The binder covered an exposed strand near the N-terminus of a DUF695 domain-containing protein from Xanthomonadaceae, along with the neighboring sheet face and part of a helix. All structures here were modeled, and the effects on binding are estimates that no experiment has tested.

Target: MDTDRQDWTLYDTDDAEDGPRVWQIREAFPDGLKPAAFPVAVIVEWQYADEGLPDPDTLAALHAFEADLAPLDAPEGDALLTHVIRGGGISELCWYVRDQEAFMQGFNQVLAGKPRYPLAIEFLEDPEWDYRRSIVENFAH

Starting binder: MEEKKVFENLEDALKYMRENKQEKAVRLVLRKDGRIILYTSEGKLGDAEKRIAVLEDMLKEIYSR

Predicted starting complex, target first:
Amino acid sequence: MDTDRQDWTLYDTDDAEDGPRVWQIREAFPDGLKPAAFPVAVIVEWQYADEGLPDPDTLAALHAFEADLAPLDAPEGDALLTHVIRGGGISELCWYVRDQEAFMQGFNQVLAGKPRYPLAIEFLEDPEWDYRRSIVENFAH
Amino acid sequence: MEEKKVFENLEDALKYMRENKQEKAVRLVLRKDGRIILYTSEGKLGDAEKRIAVLEDMLKEIYSR
Repeated sequence: MDTDRQDWTLYDTDDAEDGPRVWQIREAFPDGLKPAAFPVAVIVEWQYADEGLPDPDTLAALHAFEADLAPLDAPEGDALLTHVIRGGGISELCWYVRDQEAFMQGFNQVLAGKPRYPLAIEFLEDPEWDYRRSIVENFAH
Repeated sequence: MEEKKVFENLEDALKYMRENKQEKAVRLVLRKDGRIILYTSEGKLGDAEKRIAVLEDMLKEIYSR
């Protein structure tokens, strides 16, 4: 029994500069996973407000959107969701993926026929997972 | 100082969070075996109802997979 392995960690923070944020961070990865095999961070942001945390109607919309994307998290496959951050009027999702174009084909396919969401999408070549490390280090002390 | 509370399942953790509006900063550790560990620390955070709602939503999404 692997009772010591954490699966996810959730944090909340509130600082004067950025305001309240809630963080969901993946901690468990397949044994022997090499970050370099998933060298691209795909960062998807939905701006739901100018600032702050989502109100109830917005939270419901974010939930539905993220539920539609749930099949894209394939820890034994080609893409891993590594975090979700909500705050500052923005919901950010991040996957690390084996292949950017294949991931985006699947992303567009799962959203086909769905409402048009106000998304900004960034791609970061990050074979050492420096972006994830910077997020995790905020909480490691 | 961090306080620690352990829940054997999601249902107990959600009930606690709904009943005990968390004005303090929290860290939730979700274990592979289904246990949830809640750490609370000194200091107050604003907007407790929205923070709890977002935390509950994330928990429900994780456990619905």

The binder's second strand paired with the target's strand from D7 to D12, while its second helix lay across target L10, V22, Q24, V84 and R86 and reached H63. Each step was compared with the baseline, the best design up to that point.

## Step 1: K32E

K32E left predicted affinity about the same and was not kept. Binder K32, in the loop after the pairing strand, had sat near the like charge of target R5. Glutamate formed a salt bridge with R5 but also approached the negative target D7, so the two effects may have canceled.

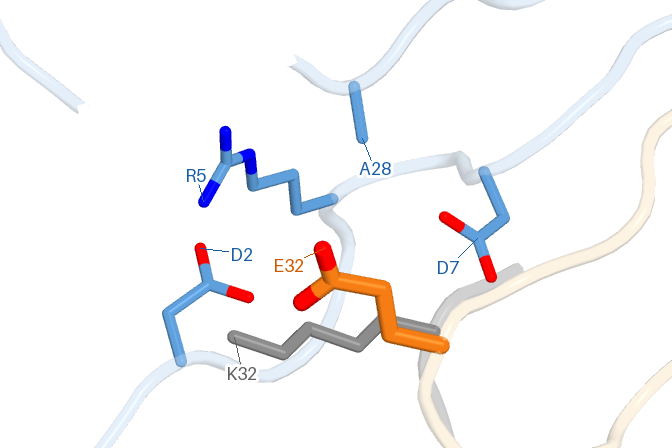
K32E near target R5, D7 and A28, with the old side chain gray, the new one orange and target residues blue. Here and below, any dashes link polar atoms that lie close in one sampled model; only those that persist from model to model count as bonds in the text.

## Step 2: L30E

With L30E, predicted affinity was far lower, and the change was dropped. Binder L30 had made backbone hydrogen bonds to target D7 and W8 and rested against the W8 side chain. The variant could not be placed reliably on the target, possibly because a charge is costly in this nonpolar spot.

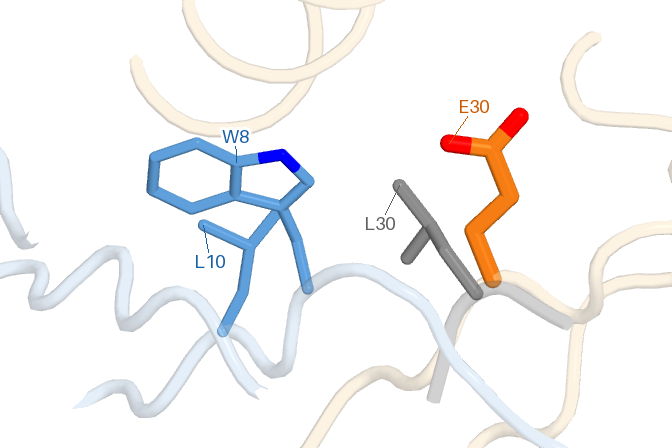
L30E beside target W8 and L10.

## Step 3: L30F

L30F also gave far lower predicted affinity and was discarded. Phenylalanine touched target L10 but lost the backbone bonds to D7 and W8, and binder L45 lost contact with target D12 and T13. The ring was probably too bulky to let the strands lie together.

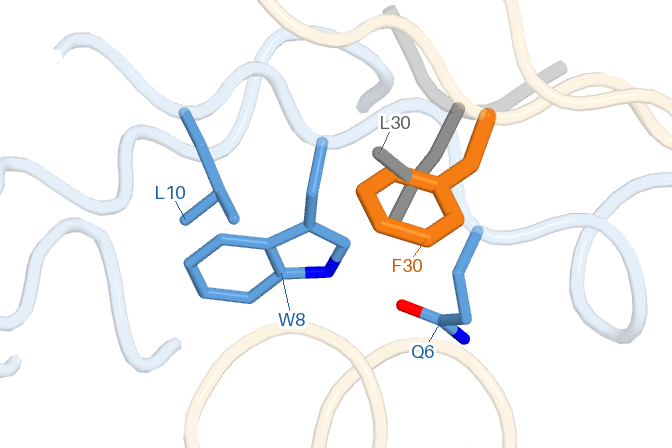
L30F with target Q6, W8 and L10.

## Step 4: V26N, R51F, L55F, E61K

Together, V26N, R51F, L55F and E61K lowered predicted affinity sharply, so the baseline stood. On the binder's helix, F51 gave up arginine's salt bridge to target D12, and both new rings lay against that aspartate. Binder K61 paired with target E66 but neared the positive R86. On the strand, N26 bonded less fully to D12, and binder L28 and L30 lost their packing on target L10 and W8. Crowding by the rings was plausible, though no change was tested alone.

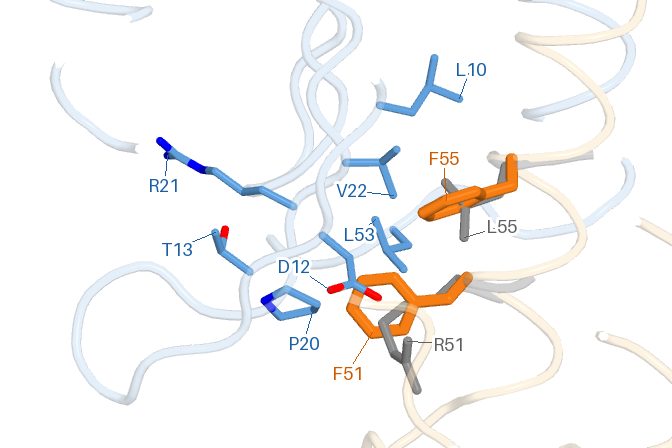
R51F and L55F among target L10, D12, P20, V22 and L53.

## Step 5: L30V

L30V raised predicted affinity and became the baseline. Valine kept the backbone bonds to target D7 and W8 while packing less against W8. Binder I62 now reached target L10, and binder R65 hydrogen-bonded to target Q24. A small, beta-branched side chain favors strand geometry and may have let the binder settle more comfortably.

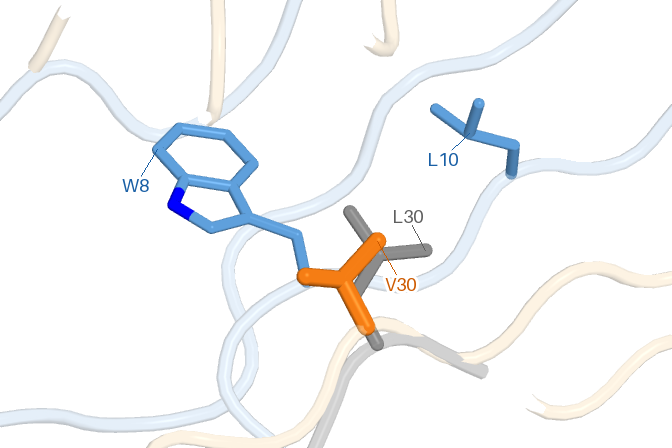
L30V next to target W8 and L10.

## Step 6: L45V

Predicted affinity held level with L45V, which was not adopted. Valine in this binder loop covered target D12, T13 and D14 as leucine had, suggesting that the extra length mattered little.

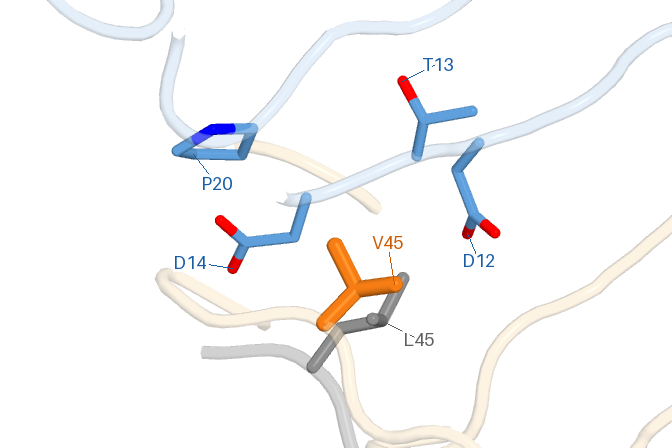
L45V against target D12, T13 and D14.

## Step 7: R27L, V30F, M58W, I62S

The combination of R27L, V30F, M58W and I62S had far lower predicted affinity and was set aside. No dependable binding mode emerged. Binder R27 had lain on target T9 and Y11, M58 had filled the patch around target L10, V22 and V84, and I62 had covered target W8 and L10. Tryptophan may have overfilled that patch while serine removed nonpolar cover, but phenylalanine at position 30 had already been damaging alone.

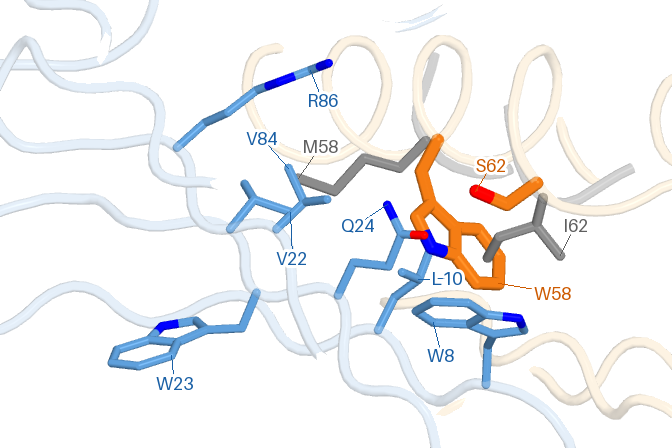
M58W and I62S laid onto the baseline's pose, near target W8, L10, V22, Q24, V84 and R86.

## Step 8: R27Q

R27Q made no appreciable difference to predicted affinity, and the baseline was retained. Glutamine lay across target T9 and Y11 just as arginine had, so this strand position seemed not to need a charge.

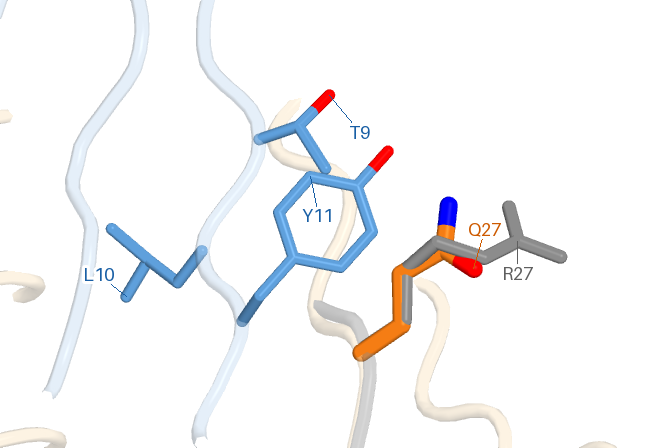
R27Q over target T9 and Y11.

## Step 9: R65Q

After R65Q, predicted affinity was essentially unchanged, and arginine stayed. The binder's last residue lost its contact with target W8 and its hydrogen bond to Q24, and only grazed A70. Those terminal contacts apparently contributed little.

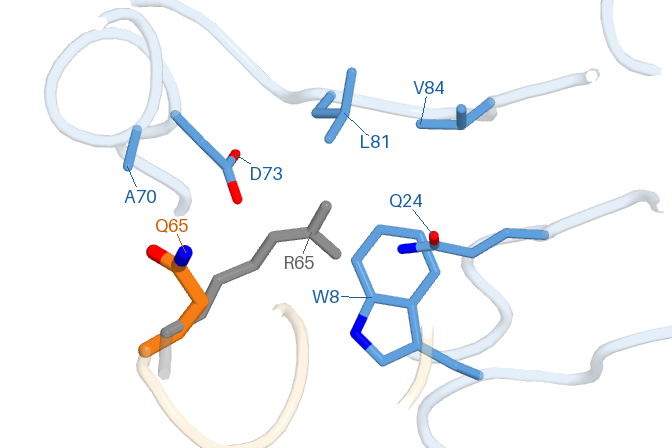
R65Q with target W8, Q24, A70 and D73.

## Step 10: R31K, E61L

Predicted affinity was higher with R31K and E61L, and both were carried forward. Binder K31 kept the hydrogen bond to the backbone of target D4 and added contact with Q6. On the helix, binder E61 had faced the like charge of target E66, whereas leucine packed against H63, E66 and A67. Binder K32 and R35 also gained salt bridges to target D7 and D4. Relief of the repulsion was a likely contributor, but the two changes were not separated.

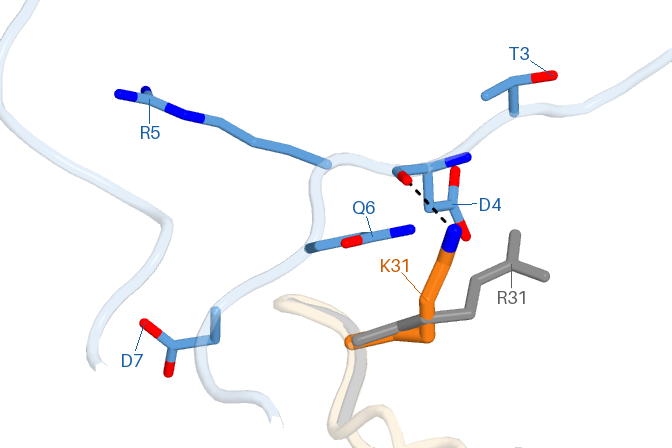
R31K alongside target D4, R5 and Q6.

## Step 11: R27K, L28I, D47S, D57Y

R27K, L28I, D47S and D57Y brought a large fall in predicted affinity and were not kept. Binder K27 preserved the old contacts, and position 47 had scarcely met the target. I28 kept its backbone pairing with target L10 but no longer packed on it. Y57 lost aspartate's hydrogen bond to target H63 and salt bridge to R86. Either loss could have contributed.

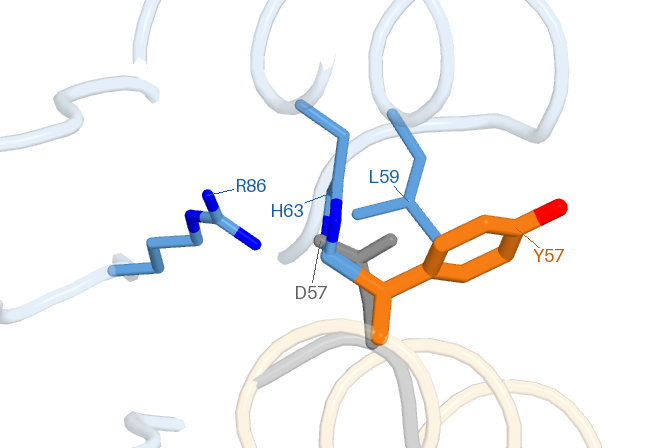
D57Y near target L59, H63 and R86.

## Step 12: V26Y, R27Q, G43K, K60R

V26Y, R27Q, G43K and K60R yielded higher predicted affinity and formed the new baseline. Binder Y26 kept the backbone bonds to target D12, and Q27 stayed on target T9 and Y11. Binder K43 and R60 only brushed target D14 and H63, respectively. The contacts did not explain the gain, and R27Q alone had been neutral earlier.

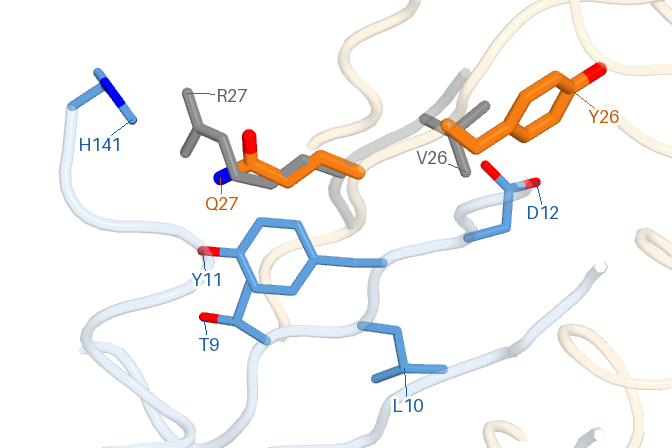
R27Q and V26Y with target T9, Y11, D12 and H141.

## Step 13: K31L, R51K, L59K, I62L

Far lower predicted affinity followed K31L, R51K, L59K and I62L, and the set was dropped. The model found no convincing placement. In the baseline, binder K31 had bonded to target D4, R51 had paired with target D12, and I62 had touched target W8 and Q24. Binder L59 had packed on target L10, so lysine there may have put a charge into the nonpolar center, though its share was unresolved.

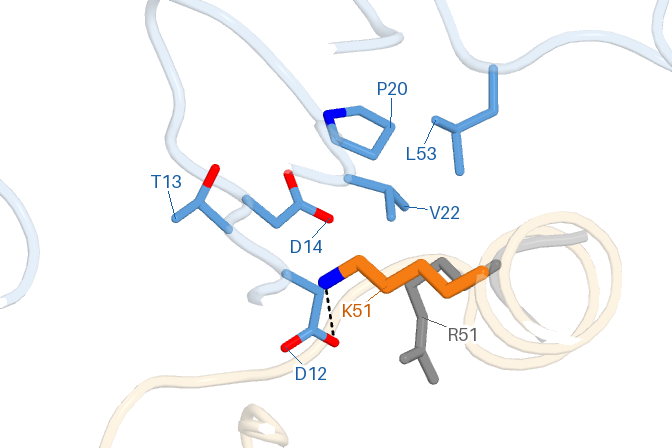
R51K near target D12, D14, V22 and L53.

## Step 14: L45V, D57H

L45V with D57H produced no clear shift in predicted affinity, so neither was kept. Binder V45 again matched leucine's contacts. Binder H57 lost the salt bridge to target R86 but still packed on target L59 and hydrogen-bonded to H63, suggesting that the salt bridge was dispensable.

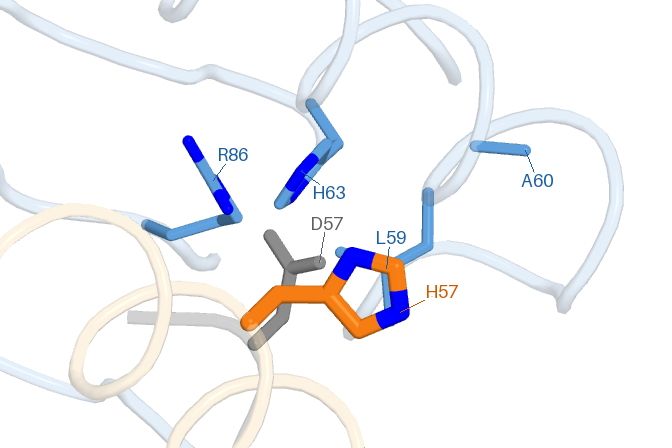
D57H beside target L59, H63 and R86.

## Step 15: V30Y, D57N

For V30Y with D57N, predicted affinity was much lower, and the baseline stayed. Binder Y30 kept the backbone pairing and packed on target D7 and W8, but binder L28 came off target L10 and the binder R35 salt bridge to target D4 disappeared. Binder N57 traded its contacts with target H63 for hydrogen bonds to target R86 and the L59 backbone. Step 3 made the ring a suspect, without clearing the asparagine.

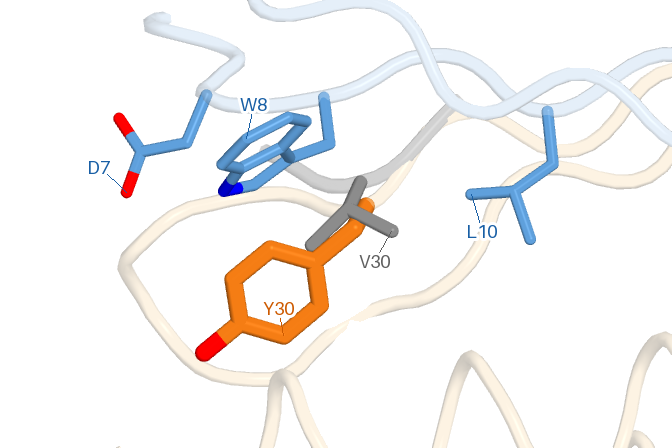
V30Y with target D7, W8 and L10.

## Step 16: V30L, L45P

V30L and L45P cut predicted affinity steeply and were discarded. Binder L30 kept the strand pairing and added contact with target L10, while P45 left target D12 and T13 and barely reached D14. Leucine at position 30 had already trailed valine, and the rigid proline may have added to the cost by reshaping the loop.

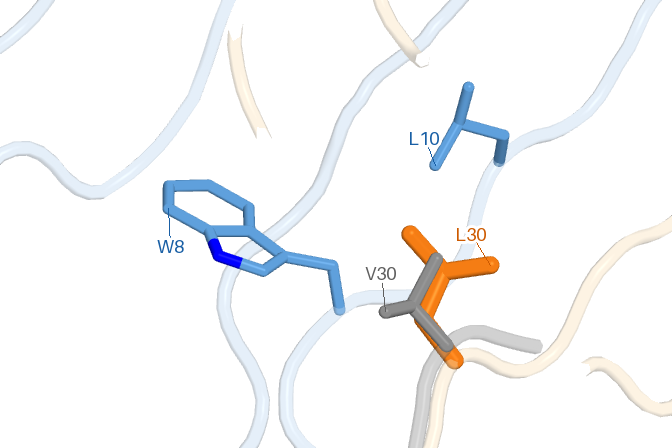
V30L against target W8 and L10.

## Step 17: K32R, D33S

K32R and D33S left predicted affinity comparable and were not adopted. Binder R32 kept the backbone bond to target R5, but lost the salt bridge to D7 and sat near R5's positive charge. Binder S33 exchanged contact with target T3 for a hydrogen bond to D4, which may have compensated.

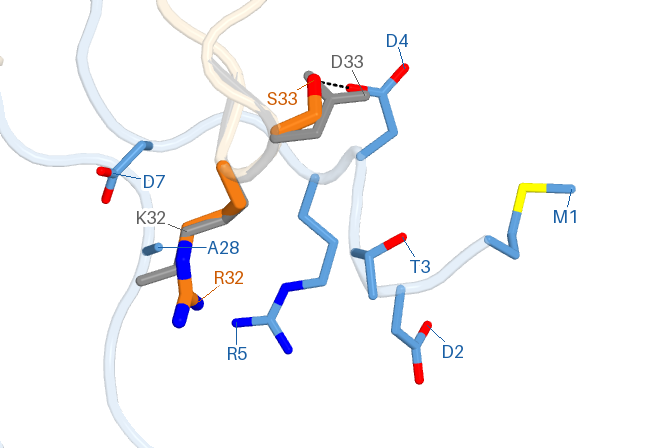
K32R and D33S near target T3, D4, R5 and D7.

## The resulting design

The best design came from step 12 and carried V26Y, R27Q, L30V, R31K, G43K, K60R and E61L. Its interface was modeled with confidence, and its predicted affinity was far higher than the starting binder's.

Final binder: MEEKKVFENLEDALKYMRENKQEKAYQLVVKKDGRIILYTSEKKLGDAEKRIAVLEDMLRLIYSR

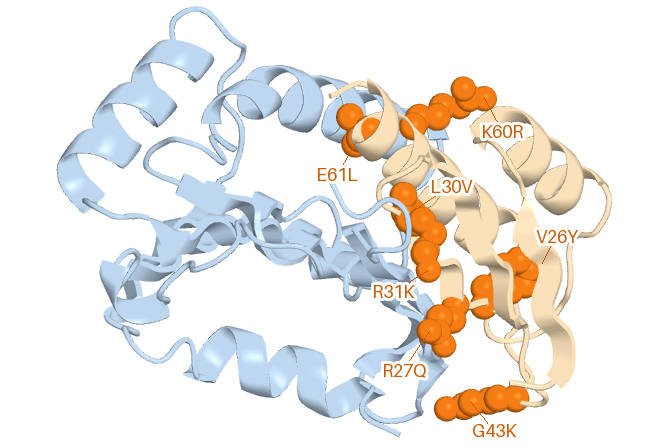
The final complex, with the target pale blue, the binder pale orange and side chains that differ from the start as orange spheres.

## What the predictions favored

The predictions favored a binder strand paired through positions 26, 28 and 30 with target D12, L10, W8 and D7. Position 30 gave the clearest lesson: valine did better than leucine, while glutamate and every variant with a ring there did far worse.

Binder L28, L55, M58, L59 and I62 supplied nonpolar cover around target W8, L10 and V22, and R51 paired with target D12. Changes to these residues, including added bulk or charge, appeared only in combinations with far lower predicted affinity, which argued for keeping them without proving each essential.

At the rim, leucine at binder position 61 near target E66 and lysine at 31 were favored as a pair. Position 57 tolerated aspartate or histidine, both hydrogen-bonding to target H63, and position 45 accepted leucine or valine, with proline suspect. Binder positions 27, 32 and 65 were forgiving of the polar replacements tried singly, so a well-fitted strand appeared to matter more than peripheral salt bridges.